# A nanobody at the C-terminal helices of Armadillo repeat-containing protein 8

A tryptophan, the only one in the target sequence, lay in a helix just short of the end of the chain. The target was Armadillo repeat-containing protein 8 from Rhabditida, and the sequence used may represent a single domain of it. The binder was a nanobody (VHH) of 120 residues. All structures and binding outcomes described here were predicted from modelled complexes, and none was measured.

Target sequence: MPQTLQASAGALQNLAACQFDPSVNVRACVRTEKGLPVLVELLRLHDDKVVCAVTTALRNLSLDQRNRELIGKYAMKDLVAKLPQAGQGCRDPSVSDATVGAVLGILFETVRHSADFTRNIHECGGTERLRSLASSYPVYSGRICKYASQVLWILV

Starting nanobody: QVQLVESGGGLVQAGGSLRLSCAASGSILEILAMGWYRQAPGKQREVVATSNILGITKYADSVKGRFTISRDNDKNTVDLQMNNLKPEDTADYYCRALGLVSGDDLEDYWGQGTQVTVSS

Residues were numbered sequentially along each chain, not by an antibody scheme. Each candidate carried one or more swaps in the nanobody and was compared with the parent, meaning the best design up to that point. The starting nanobody could not be placed on the target with confidence, so its contacts were unknown.

## Positions across the three binding loops

K58V was predicted to bind more weakly than the parent. The swap replaced a long, positively charged side chain in CDR2 with a short, branched hydrophobic one. Neither version settled into a reliable position on the target, so the loss could not be traced to a contact.

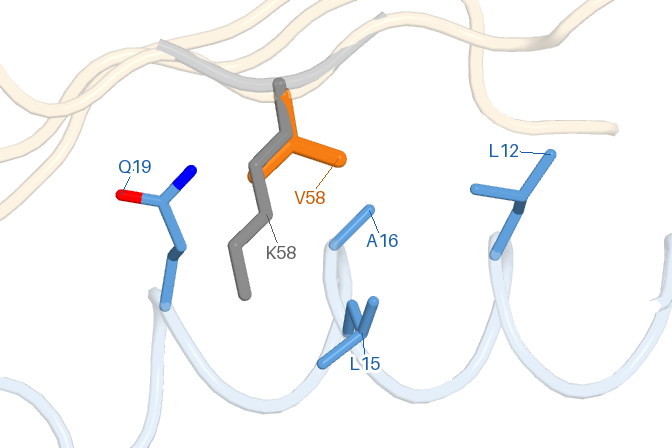
K58V near target L12, L15, A16 and Q19, with the old binder overlaid on the new pose and, as in all close-ups, the old side chain gray, the new one orange and target residues blue. Throughout, dashed lines are the polar contacts of just the one model drawn; the description keeps to bonds found in a majority of the models.

When L32K was made in CDR1, predicted binding went down. Lysine put a charge where leucine had offered only hydrocarbon, which can be costly if the side chain has to be buried. That explanation remained conjecture, because the placement of the nanobody was still uncertain.

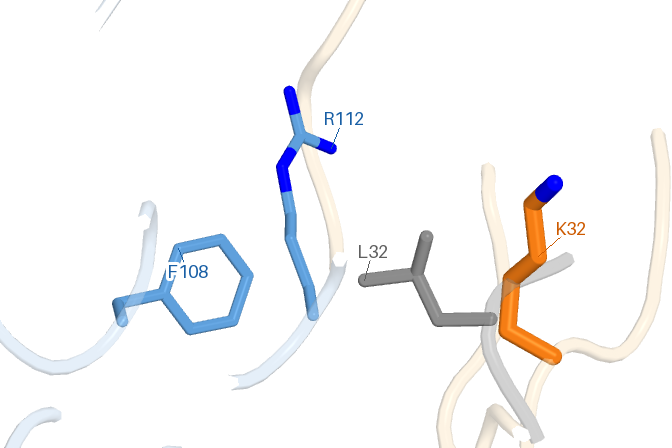
L32K beside target F108 and R112.

Under the L98M variant, the modelled interaction was disfavoured. This CDR3 swap kept the hydrophobic character and roughly the size of leucine, while exchanging its branched shape for a flexible, linear one. No dependable complex emerged to show whether that difference mattered.

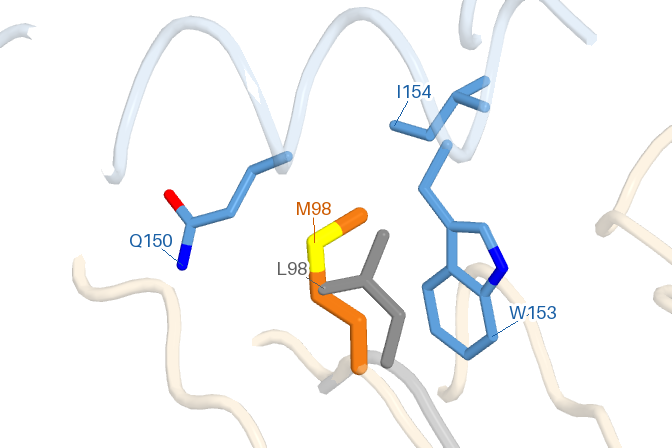
L98M with target Q150, W153 and I154.

K58V/L98I weakened predicted binding. It combined the CDR2 valine with an isomer of leucine in CDR3 that branches closer to the backbone. The binding geometry remained unresolved, and since K58V had already lowered the prediction alone, the result said little about isoleucine itself.

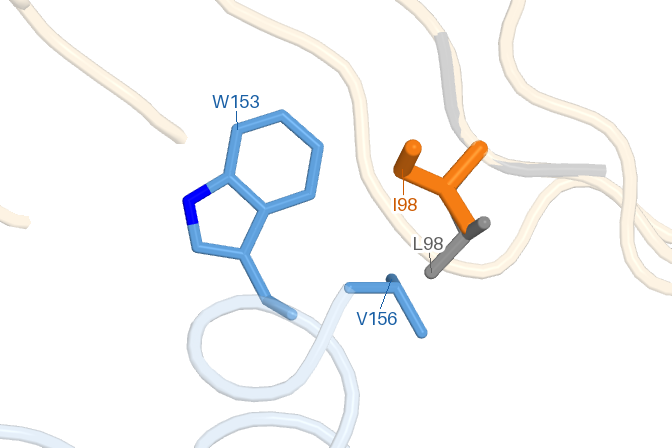
L98I near target W153 and V156, with the old binder overlaid on the new pose.

With L54N/L98E, the computed complex seemed more loosely bound. Two leucines became polar at once, a neutral amide in CDR2 and an acid in CDR3. The loss of hydrophobic surface may have counted against the candidate, but there were no trustworthy contacts to examine, and the two swaps could not be separated.

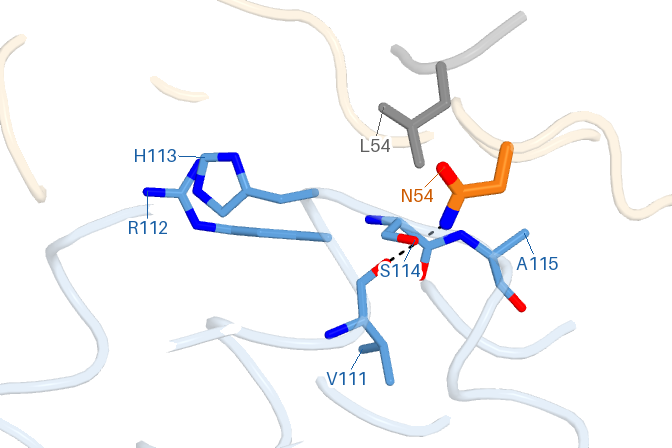
L54N alongside target V111, R112, H113, S114 and A115.

Against the parent, T50F/D108Q came out weaker in the prediction. A small hydroxyl-bearing residue in CDR2 became a large aromatic one, and a negative charge in CDR3 became a neutral amide. The model again gave no convincing placement, leaving open which swap was responsible.

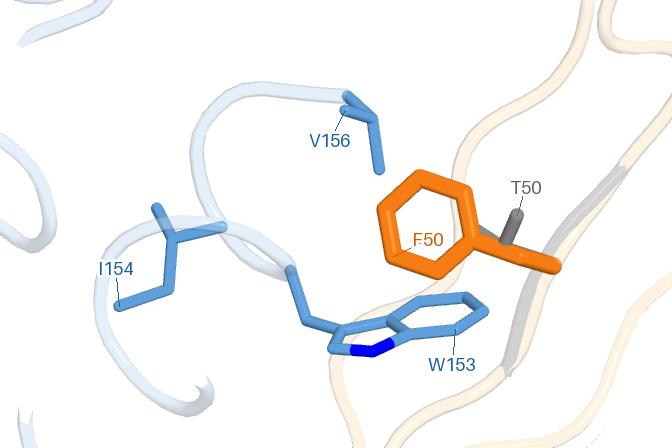
T50F near target W153, I154 and V156, with the old binder overlaid on the new pose.

Making L106Y sent the expected binding down. Tyrosine brought a broad ring and a hydroxyl group to a CDR3 position that had held a smaller aliphatic side chain. How either residue met the target could not be established at this stage.

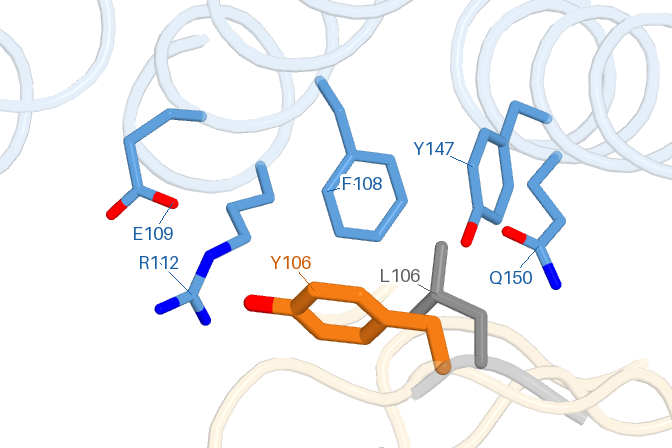
L106Y among target F108, E109, R112, Y147 and Q150.

Interaction with the target was predicted to be less favourable under L98F/L100F. Both swaps enlarged CDR3 leucines into rigid aromatic rings. The extra hydrophobic bulk did not yield a well-defined complex, and neither ring could be singled out as the cause.

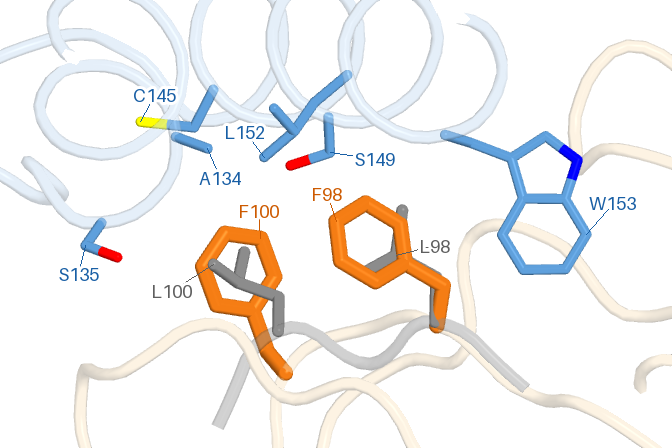
L98F/L100F near target A134, S135, C145, S149, L152 and W153, with the old binder overlaid on the new pose.

E30P/L106I reduced the modelled binding. Proline removed a negative charge from CDR1 and restricted its backbone, while isoleucine altered the branching of a CDR3 side chain. The pose stayed too uncertain to explain the result, and the starting nanobody remained the parent.

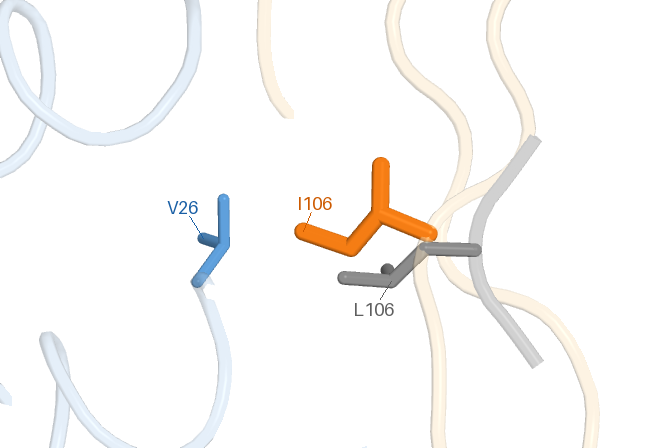
L106I near target V26, with the old binder overlaid on the new pose.

## The C-terminal helix and chain end

With I56R, the predicted complex seemed more tightly bound. For the first time the nanobody took up a credible position, in which the new CDR2 arginine rested against target V156, the final residue of the chain. Arginine has a long hydrocarbon stem that can lie along a hydrophobic neighbour while its charged tip stays in water. That combination may have suited the edge of the site better than a short isoleucine did, although no salt bridge was identified and this packing alone did not explain why the whole pose became defined. I56R was carried forward.

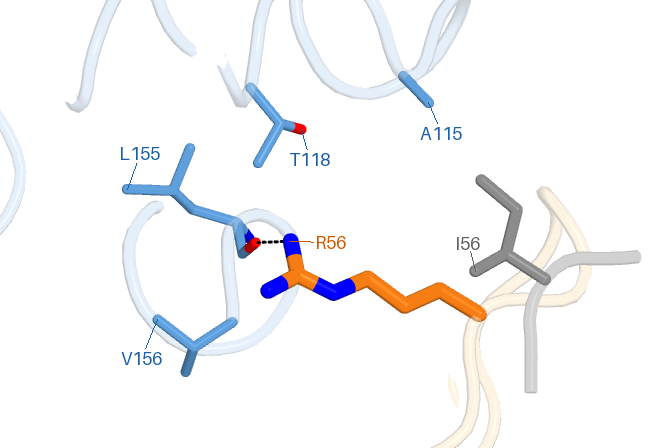
I56R with target A115, T118, L155 and V156.

D108Y was computed to bind more strongly than its parent. The CDR3 aspartate had only grazed target Q150 and W153. Tyrosine packed against both, and it formed hydrogen bonds to the side chain of target S149 and to the backbone of S149 and Q150.

This stretch of helix offered a large aromatic surface next to polar groups, and tyrosine could plausibly serve both, with a ring for packing and a hydroxyl for hydrogen bonding. Aspartate had neither the reach nor the flat surface to do the same. The earlier glutamine at this position was not a clean comparison, since it had come with T50F in a nanobody of uncertain placement. The new parent carried I56R/D108Y.

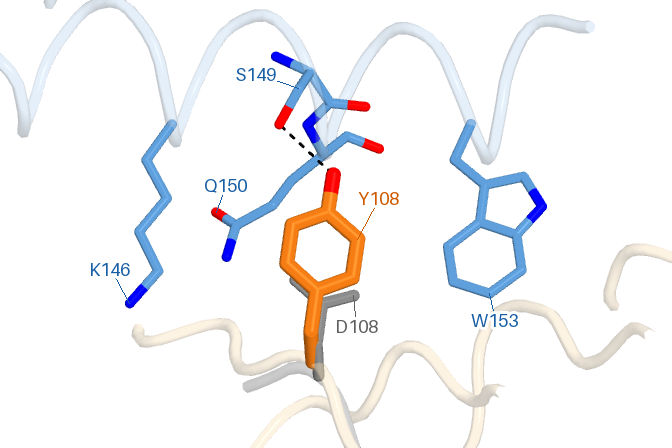
D108Y with target K146, S149, Q150 and W153.

When L98F was made in this parent, predicted binding fell sharply. The CDR3 leucine had been nestled against target Q150, W153 and I154, which lay together on one face of the helix. With phenylalanine, the nanobody could no longer be placed reliably. The likeliest inference was that the space fitted leucine closely and could not take a rigid ring. A preference for that particular shape would also agree with the earlier candidates bearing methionine, isoleucine, glutamate or phenylalanine here, although those lacked defined poses and most included another swap.

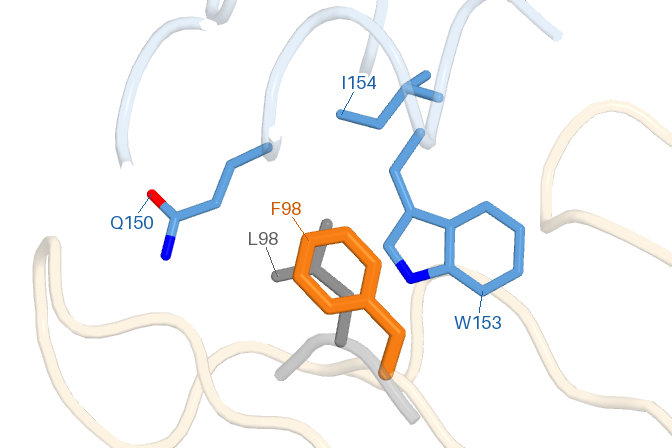
L98F against target Q150, W153 and I154.

Under the N52F variant, the computed interaction was strongly disfavoured. The CDR2 asparagine had made a hydrogen bond to the backbone of target I154, and after the swap the model lost its defined binding arrangement. Backbone carbonyls at the end of a helix lack their usual partners within the helix, so a small amide is well suited to meet them. Phenylalanine could not supply such a bond and needed much more room, and either problem may have contributed. The parent kept both N52 and L98.

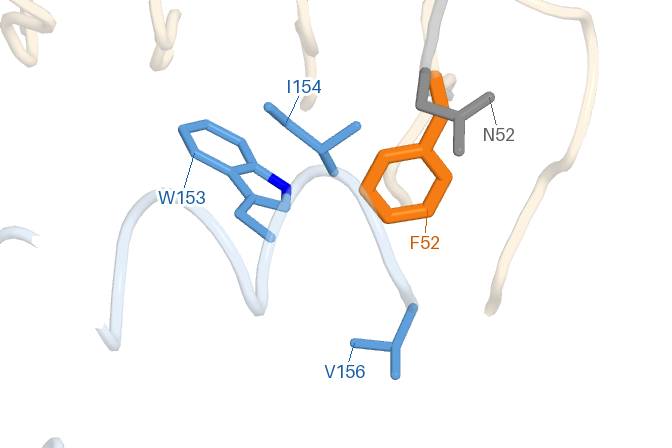
N52F near target W153, I154 and V156, with the variant overlaid on the earlier design's pose.

## The flanks of the site and the space beside W153

L54R/E107D greatly improved predicted binding. In CDR2, leucine had packed against target S114 and A115, whereas arginine retained only the contact with A115. In CDR3, the shorter aspartate preserved the salt bridge that glutamate had made with target K146. Elsewhere, binder N52 gained a hydrogen bond to the backbone of target W153. A salt bridge between binder D104 and target R59 disappeared, as did a hydrogen bond from the backbone of binder L106 to target Q150.

These contacts did not readily account for so large a gain. One possibility was that the nanobody sat slightly differently, allowing N52 to engage the end of the helix more fully. Because the swaps arrived together, neither could be given the credit alone. Both were carried forward, making I56R/D108Y/L54R/E107D the parent.

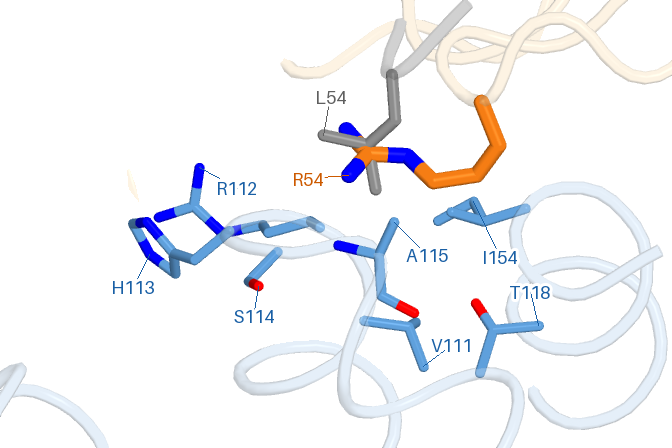
L54R with target V111, R112, H113, S114, A115, T118 and I154.

With G35F, the modelled complex seemed far more loosely bound. The CDR1 glycine had made only marginal contact with target W153, and the phenylalanine version had no dependable pose. Such a light contact might have suggested a gap waiting to be filled. More probably, the absence of a side chain left room for the target's tryptophan or for the nanobody's own neighbouring residues, and a ring crowded that space. The glycine was retained.

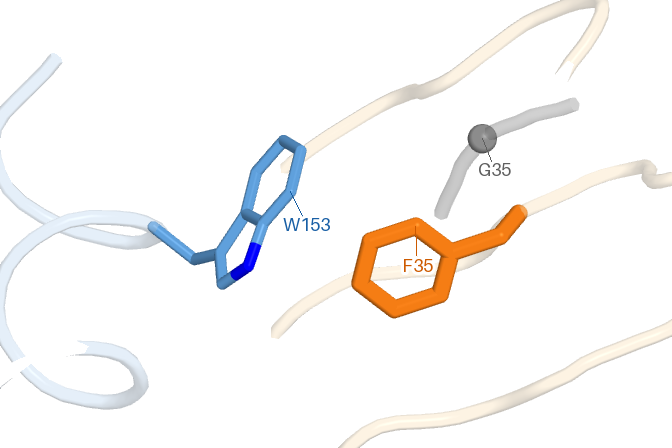
G35F beside target W153.

Relative to the parent, L32F was predicted to be much weaker. The CDR1 leucine had packed against target F108 and I154, a hydrophobic patch spanning two helices. Phenylalanine kept both contacts and also reached target R112. Meanwhile, binder R54 picked up a hydrogen bond to the backbone of target V111 and packed against S114.

The candidate therefore touched more of the target while faring much worse, and the contacts did not explain why. The ring may have forced a less comfortable fit. Taken with the earlier, less informative L32K result, this suggested a preference for a medium-sized aliphatic side chain, and leucine stayed in place.

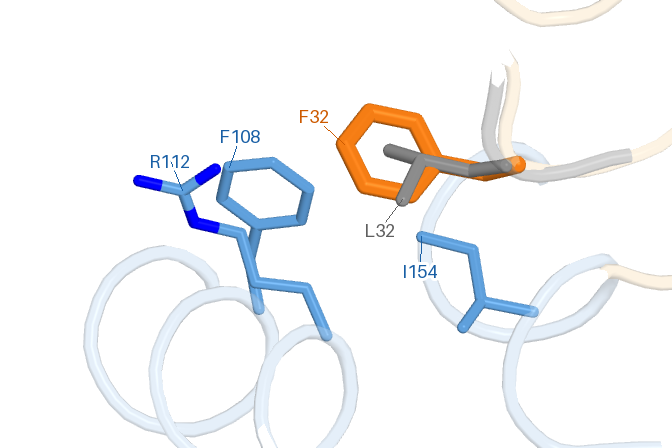
L32F with target F108, R112 and I154.

When R54V was introduced, expected binding dropped steeply. Valine packed against target S114 and A115, as the original leucine had, and binder L32 and I53 both came into contact with target R112. However, the hydrogen bond from binder N52 to the backbone of target W153 was lost.

Because D107 was unchanged, this comparison showed that the residue at position 54 mattered in its own right, although it did not measure arginine against leucine. The N52 bond to W153 had appeared with the arginine and was absent with leucine or valine, so arginine may have helped CDR2 sit favourably at the helix end. Asparagine had been tried here only together with L98E, which left the value of a smaller polar residue unknown. The parent kept R54.

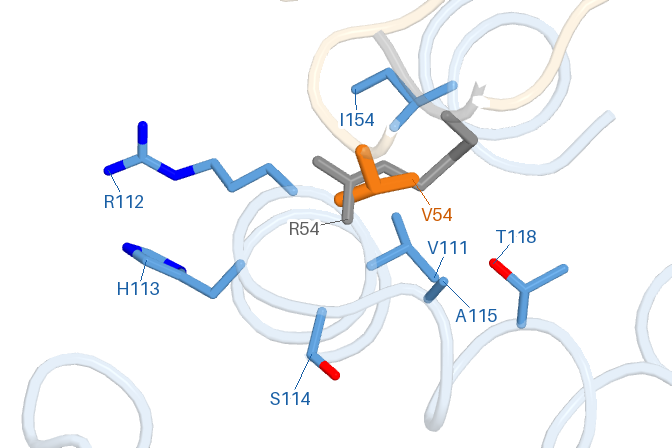
R54V with target V111, R112, H113, S114, A115, T118 and I154.

## The assembled interface

The best design overall carried L54R/I56R/E107D/D108Y. It was predicted to bind far better than the starting nanobody, although confidence in its modelled interface was only moderate.

Final nanobody: QVQLVESGGGLVQAGGSLRLSCAASGSILEILAMGWYRQAPGKQREVVATSNIRGRTKYADSVKGRFTISRDNDKNTVDLQMNNLKPEDTADYYCRALGLVSGDDLDYYWGQGTQVTVSS

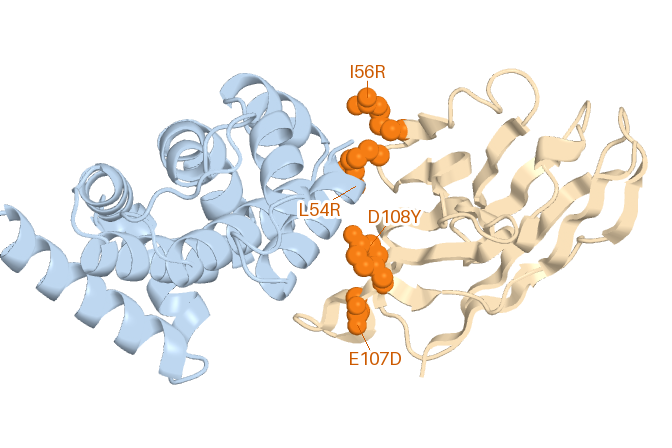
The whole final complex, with the target pale blue, the binder pale orange and the side chains that differ from the start shown as orange spheres.

## What the predictions favoured at this site

The modelled interface centred on target W153, which was surrounded by binder A33, T50, R96, L98 and Y108. The predictions favoured tyrosine at binder position 108, where it packed against target K146, Q150 and W153 and hydrogen-bonded to S149 and Q150. They favoured leucine at binder positions 98 and 32, the first against target Q150, W153 and I154 and the second against F108 and I154. Binder L106 added packing on target F108 and Q150.

At the end of the target helix, the predictions favoured a small hydrogen-bonding side chain, binder N52, meeting the backbone of W153 and I154. Beside it they favoured arginines at binder positions 54 and 56, resting on target A115 and V156. Acidic residues met the basic rim, with binder E30 paired to target R112 and binder D107 to target K146, though neither salt bridge was tested in isolation. Binder K58 remained close to the like charge of target R131, a possible liability, but valine there had lowered predicted binding in the starting nanobody and was not retried in a defined complex.

The clearest thing to avoid was aromatic bulk where a smaller residue already fitted. Phenylalanine at binder position 32, 35, 52 or 98 sharply lowered predicted binding, as did shortening R54 to valine, and added contacts did not guarantee a gain. The predictions favoured an added ring at position 108, where it could both lie against the target helix and form hydrogen bonds with it.